# Reading a minibinder's interface with a TetR family regulator

A tyrosine projects from a short helical stretch of the target, a putative TetR family transcriptional regulator from Actinomycetes, in a site that mixes hydrophobic side chains with arginines. A 71-residue minibinder is modelled against this surface. All structures and binding effects here are computed, not measured.

Target sequence: MSVKQGSTRPNSPQVRNPEDRRQRIVEAAAELLTEGGGRLTHRLVAQRADVPLGSTTYYFATLDDLVEQALQHLAVQTDAELDEVAQALADSDGSPEAIAALMHEHLQDADRVRTETTLYAAGIERPELREISRRWFKGLVAVLSEFVDTETAQLMAVFADGVTLHASLHDEPIDRAAIERVTRLLLAGSYGTSPDSTVTETEKS

Starting binder: SFPTPEEVKNMSDEELEELFEEYRKEKEKLGDGKEGLKFQYNFYKLLAQLFNQEEYEEMKEFLEKIKKQFQ

Computed backbone of the complex, before any changes:
């Protein structure tokens, strides 16, 4: 929908498109929310969106309405990221090494880390936004469940949330070797991982 | 009652957010009829004049639509 909007060249003669300007405002608000640094303001959004100051008030009656739309925009982006994760795992064998490499690459992308933590923080603060915040977790469990049992997938998704939160609060994320060590333990430790039960479960991992 | 364009241009971010809050409260009191539309038109006309010519041209059609609704 939004990809069909507006001019393809920002500095050419304008083809006016209200949906294009509205979308730029939503995207600017989303960027500002993930960057943190304080309260969203009309001037900051207008400057980031490269629109007249009055446009923010015209399209969105309150900053709260804009914030909700910006969070929804971020949530749609996480759907695309889940598709990428699913494809990357499908192109691999879902091994502990593959999962750790993918998680480690995700942690190197500060924008993805900020998006995920921004969405979680919103759902914690405002219960009406909880379903938006849960989209990533539920989707990640579904993706991982193609390779491991659902309970193990849930534990791995919780671990992924933990390392992502850690990365948002520290200068350096935990390294790949540490991620791989924990991933291997979770896969080996599911339901006691005794030799007699490992064969029947690991055929699909 | 509205500040001049020069006064708005020199406002801090805090002062500007206060101005927008005052606008919102007054617009709410006036409602969506002609008085509210006229108030809205004058406020956005002020904002449109603060920025470059391209930004003013973008708002021009919107301003004309509002003006027609209260005249």

At the start, binder Asp13 pairs with target Arg43, binder Phe20 and Phe51 flank target Leu53, and binder Tyr44 and Phe62 meet that tyrosine, Tyr58. Each mutant is compared with the reference, meaning the best design so far.

## The binder's fourth helix and its surroundings

Is the p.Phe62Ile mutant a stronger binder than the starting reference? Yes, it is predicted to be far stronger. Binder Phe62 rests against target Tyr58, whereas isoleucine meets both Tyr58 and Ser55. The pose shifts, bringing binder Glu58 to target Pro52, binder Ile66 to target Tyr58, and binder Glu61 into a salt bridge with target Arg21. The smaller, branched side chain probably lets the helix settle better. This mutant becomes the reference.

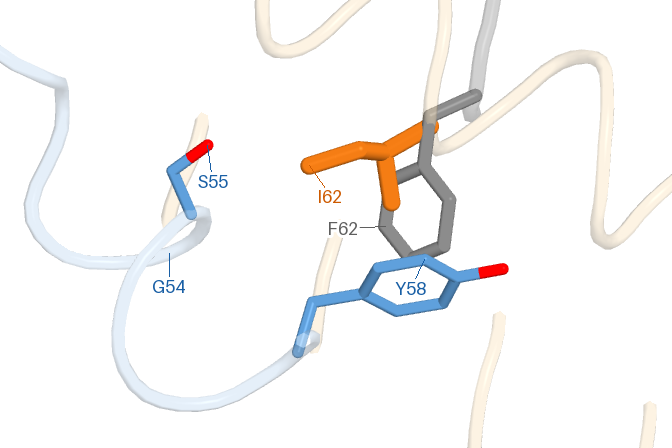
The p.Phe62Ile edit, with the old side chain gray, the new one orange, and target Gly54, Ser55 and Tyr58 blue. These views use one predicted model apiece and draw its polar contacts as dashes; the text follows the consensus of the predictions, so the two can differ.

How do p.Tyr56Asn and p.Lys65Phe together change binding? They boost predicted binding. Binder Asn56 lies against target Pro52, where the tyrosine has no lasting partner, and binder Gln53 joins it. Binder Phe65, like the lysine, only grazes the target. Better seating around the proline may outweigh contacts lost at target Leu53 and Gly54, though neither edit is tested alone. Both are carried forward.

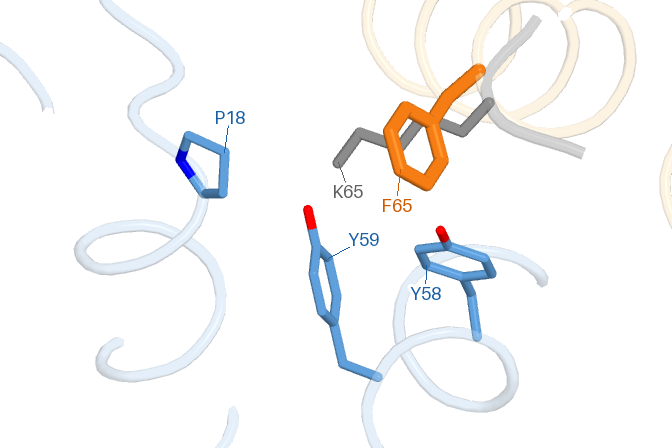
The p.Lys65Phe edit beside target Pro18, Tyr58 and Tyr59.

What's the verdict on p.Glu58Tyr with p.Glu61Tyr? Unfavourable, with far weaker predicted binding. The binder's glutamates form salt bridges with target Arg21 and, from position 61, Arg16, which neutral tyrosines cannot do. Binder position 58 also leaves target Pro52 and Ser55, hydrogen-bonding to Tyr59 instead, while binder Tyr61 leans on target Val15. Added bulk, lost charge or both could be responsible. The reference stays.

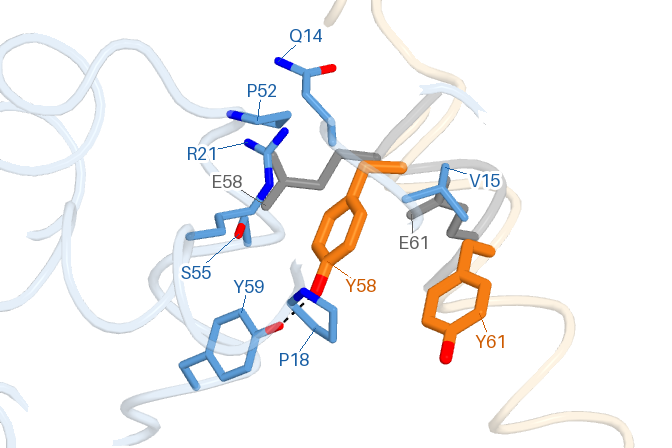
The p.Glu58Tyr and p.Glu61Tyr edits near target Val15, Arg21, Pro52, Ser55 and Tyr59.

Does pairing p.Gln53Leu with p.Glu61Tyr give a stronger binder than the reference? No, it is predicted to be much weaker. Binder Leu53 still meets target Pro52, and binder Tyr61 stays against target Arg16 without the salt bridges. Farther away, binder Met11 and Asp13 lose hydrogen bonds to target Arg43 and Thr41, respectively. The disturbance seems to spread across the interface, but cannot be assigned to one edit. Neither is kept.

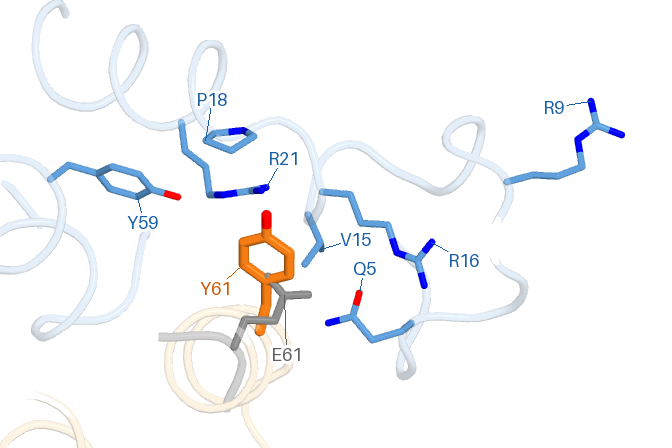
The p.Glu61Tyr edit among target Val15, Arg16, Pro18 and Arg21.

What do p.Leu50Ala and p.Phe65Tyr do to binding? They strengthen it in the model. Binder position 65 moves from a glancing touch on target Tyr58 to lie along the target loop at Ser12, Gln14 and Val15. Binder position 50 has no persistent target contact either way. Meanwhile, binder Tyr44 loses a hydrogen bond to target Thr57, and binder Glu58 its salt bridge to target Arg21. The loop contact is conspicuous, but either edit could supply the gain. Both enter the reference.

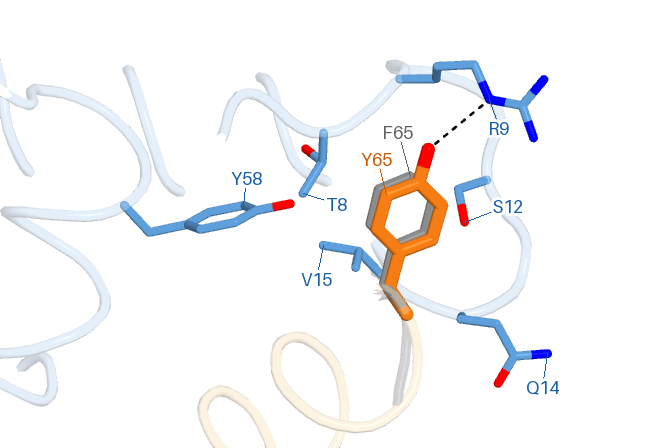
The p.Phe65Tyr edit near target Ser12, Gln14, Val15 and Tyr58, with the old binder laid onto the new pose.

How should we judge p.Leu37Lys with p.Tyr65Phe? Neutral, as predicted binding is about the same. Binder position 37 has no stable target partner before or after, while binder Phe65 leaves the target loop and skims Tyr58. This suggests that the tyrosine's loop contacts are dispensable, and that binder Ala50 may help indirectly, although the accompanying edit prevents a clean test. The reference is retained.

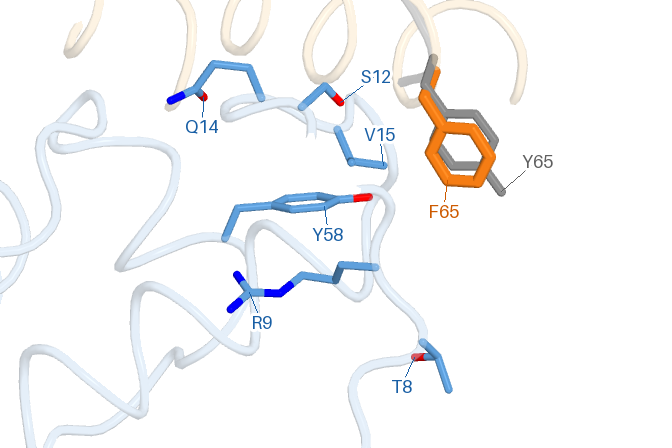
The p.Tyr65Phe edit with target Ser12, Gln14, Val15 and Tyr58.

## Around target Pro52 and Leu53

Does the mutant carrying p.Phe51Val and p.Glu58Trp bind more strongly than the reference? No, its predicted binding is weaker. Binder Val51 fails to reach target Leu53 as the phenylalanine does. Binder Trp58 keeps the glutamate's neighbours but loses its hydrogen bond to target Ser55, and binder Met59 and Ile62 lose touch with target Gly54 and Ser55, respectively. A gap at one position and crowding at the other are both plausible. The edits are dropped.

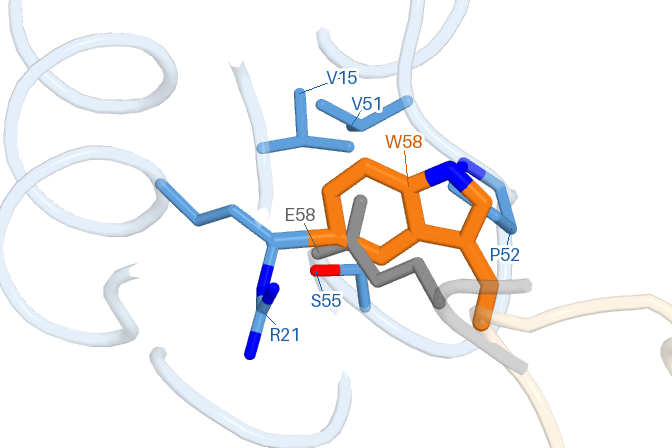
The p.Glu58Trp edit near target Arg21, Pro52 and Ser55, with the old binder laid onto the new pose.

How does binding respond to p.Phe20Trp with p.Gln40Phe? It is predicted to erode. Binder Phe20 nestles among target His42, Leu53 and Thr57. Tryptophan keeps only Thr57 of these and hydrogen-bonds to the backbone of target Ala61. Binder Phe40 meets target Tyr58 more fully than the glutamine does. The new contacts may not repay the loss of the original fit, though the two effects are not separated. Neither edit is carried forward.

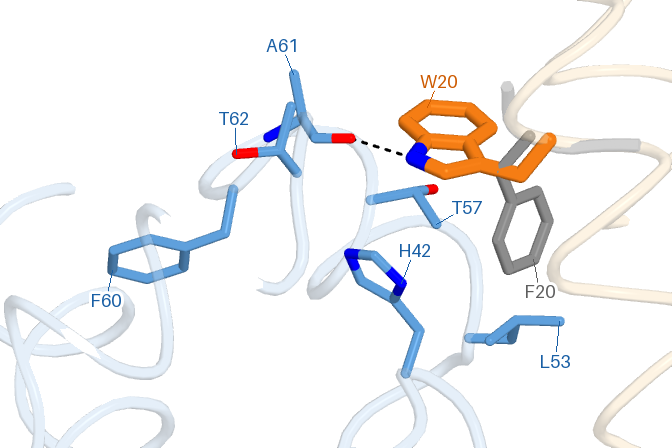
The p.Phe20Trp edit among target His42, Leu53, Thr57 and Ala61.

What's the verdict on p.Glu28Gln with p.Glu58Val? Neutral, with computed binding essentially unchanged. Neither residue at binder position 28 holds on to the target. Binder Val58 gives up the hydrogen bond to target Ser55 but still touches Arg21 and Pro52, so this position appears able to manage without a charge or that bond. The reference stands.

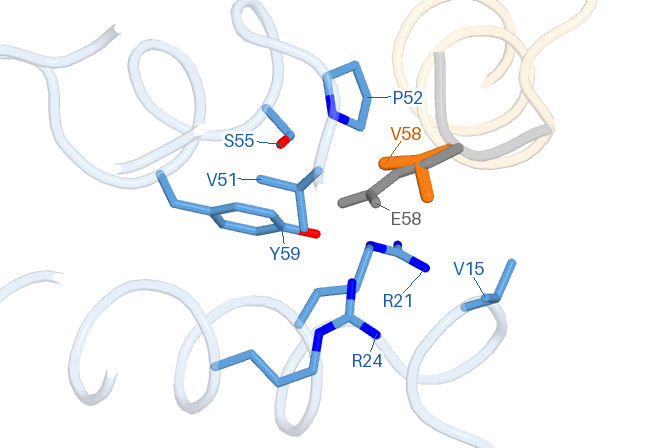
The p.Glu58Val edit beside target Arg21, Pro52 and Ser55.

## The flanks, by target Gln14 and Arg43

Is p.Tyr65His a stronger binder than the reference? No, the two are predicted to be equivalent. Binder His65 lets go of target Ser12, Gln14 and Val15 and merely brushes Tyr58, while binder Glu58 regains its salt bridge with target Arg21. The loop contacts seem either modest in value or easily compensated. The reference keeps its tyrosine.

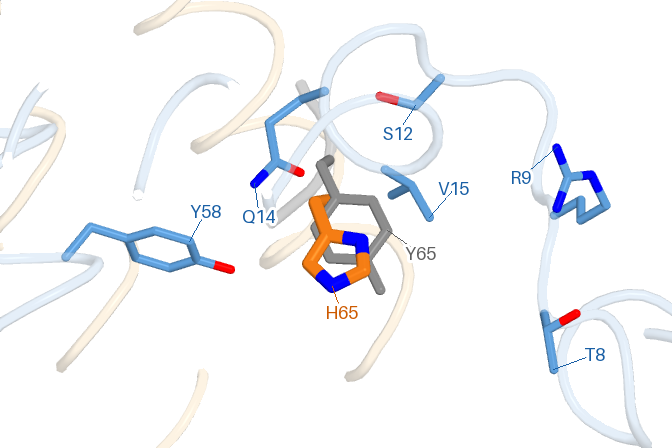
The p.Tyr65His edit with target Ser12, Gln14, Val15 and Tyr58.

How does p.Asp13Gln change binding? It weakens predicted binding. Binder Asp13 hydrogen-bonds to target Thr41 and forms a salt bridge with Arg43. Glutamine preserves the hydrogen bond but leaves target Arg43 for Leu44, and binder Met11 loses its backbone hydrogen bond to that arginine. Since this edit stands alone, it suggests that a short, negative side chain helps hold the arginine against the binder. Aspartate stays.

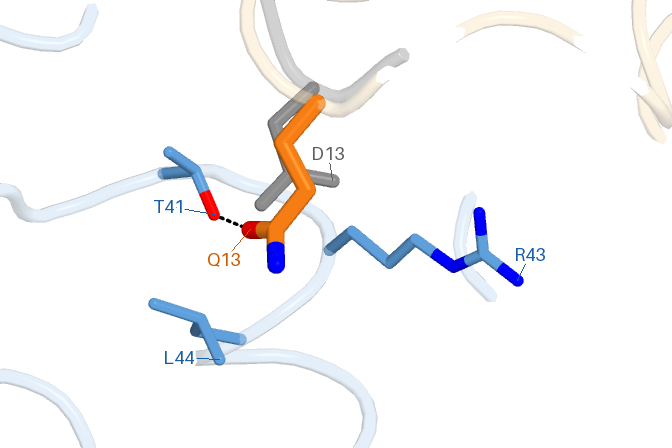
The p.Asp13Gln edit beside target Thr41, Arg43 and Leu44.

How does p.Asp13Met with p.Ile62Ser fare? Unfavourably, with far weaker binding expected. The mutant cannot be placed reliably on the target, so its contacts are unknown. Methionine cannot supply the charge that faces target Arg43, and serine offers little hydrophobic surface to target Tyr58. Weakening both regions at once is a likely explanation. The reference is unchanged.

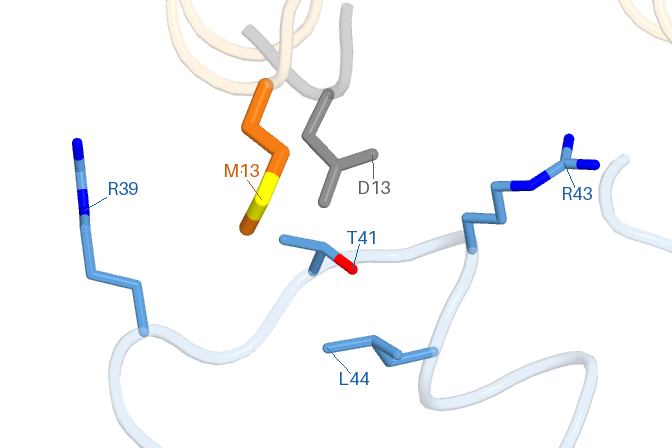
The p.Asp13Met edit with target Arg39, Thr41, Arg43 and Leu44.

## Facing target Tyr58 and Arg21

Do p.Tyr65Lys and p.Ile66Leu make a stronger binder than the reference? No, a roughly equal one by prediction. Binder Lys65 lacks the tyrosine's contacts with the target loop, and binder Leu66 only grazes target Tyr58, where isoleucine rests against it. This end of the helix appears tolerant. Neither edit is adopted.

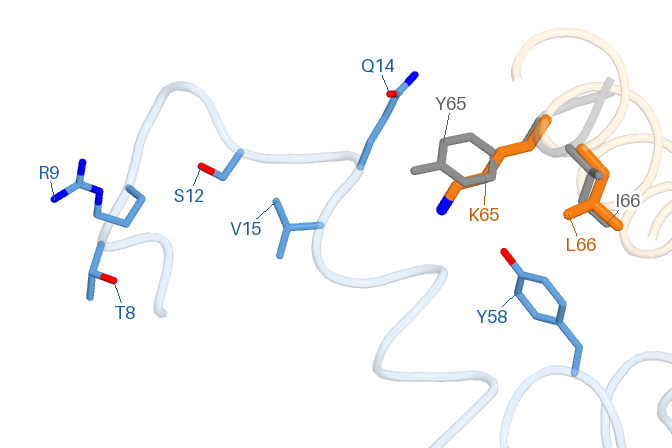
The p.Tyr65Lys and p.Ile66Leu edits near target Ser12, Gln14, Val15 and Tyr58.

What does p.Glu58Asp do to binding? It leaves modelled binding about as it is. The binder's shorter acid loses the hydrogen bond to target Ser55, stays against Pro52 and Arg21, and forms a salt bridge with the latter. As with valine, a compact side chain seems to fit here. Glutamate remains in the reference.

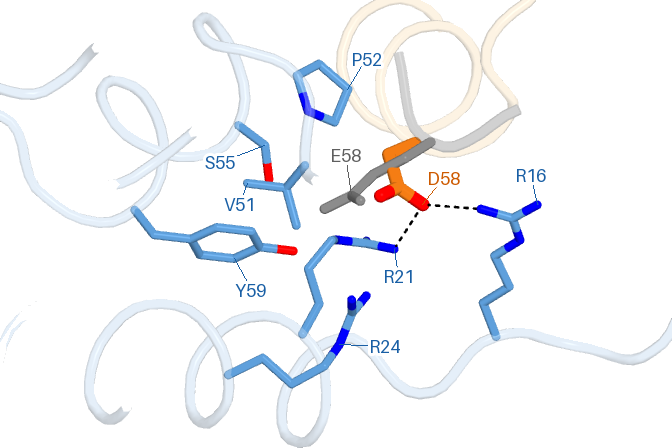
The p.Glu58Asp edit beside target Arg21, Pro52 and Ser55.

What's the verdict on p.Glu28His with p.Glu61Tyr? Neutral, with little change in predicted binding. Binder position 28 still has no regular target partner. Binder Tyr61 loses the salt bridge to target Arg21 and the hydrogen bond to the Arg16 backbone, only skimming Pro18 and Tyr59. New contacts from binder Leu16 to target Leu53 and binder Arg24 to target Ala61 may compensate. The earlier large losses involving p.Glu61Tyr therefore probably depend on the partner edits or on the earlier reference. These edits are not kept.

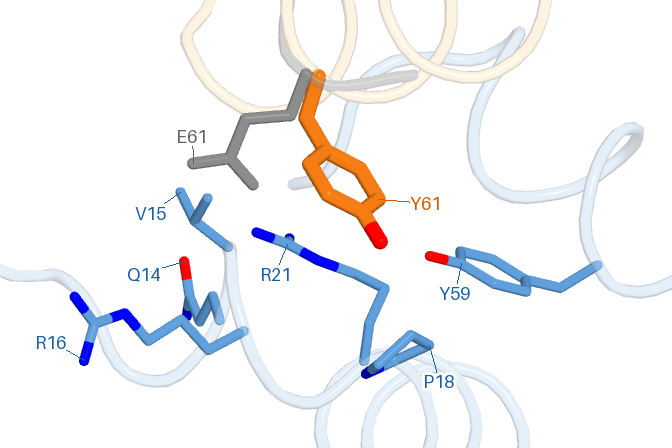
The p.Glu61Tyr edit near target Arg16, Pro18, Arg21 and Tyr59.

## The whole interface

The best design overall carries p.Leu50Ala, p.Tyr56Asn, p.Phe62Ile and p.Lys65Tyr relative to the start. It is predicted to bind far better, with a confidently modelled interface.

Final binder: SFPTPEEVKNMSDEELEELFEEYRKEKEKLGDGKEGLKFQYNFYKLLAQAFNQEENEEMKEILEYIKKQFQ

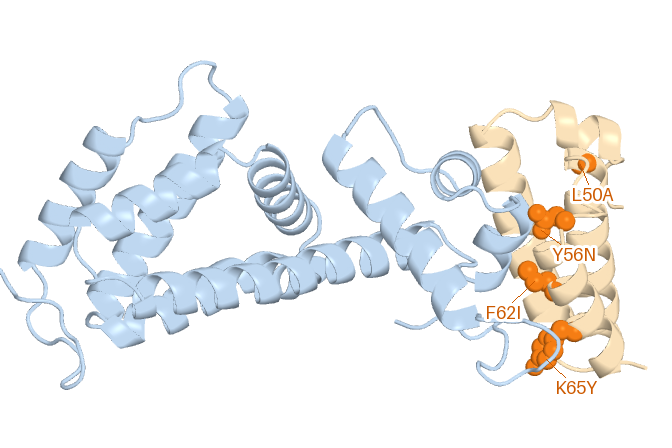
The final complex, with the target pale blue, the binder pale orange, and side chains that differ from the start as orange spheres.

The predictions most clearly favour a compact hydrophobic residue, isoleucine, at binder position 62 against target Ser55 and Tyr58, and aspartate at binder position 13 beside target Thr41 and Arg43. Paired edits give less direct support to binder Phe20 and Phe51 around target Leu53, binder Asn56 by target Pro52, and a small residue at binder position 50. Binder Glu17 and Tyr44 hydrogen-bond to the target's backbone, but are never varied.

On the binder, the predictions allow glutamate, aspartate or valine at position 58, while both mutants with a large ring there fare worse. Position 65 is permissive, and glutamate is the safer choice at 61, though its value seems to depend on context. They favour avoiding phenylalanine at 62 and loss of the charge at 13, and, more tentatively, serine at 62, a larger ring at 20 or a shorter side chain at 51.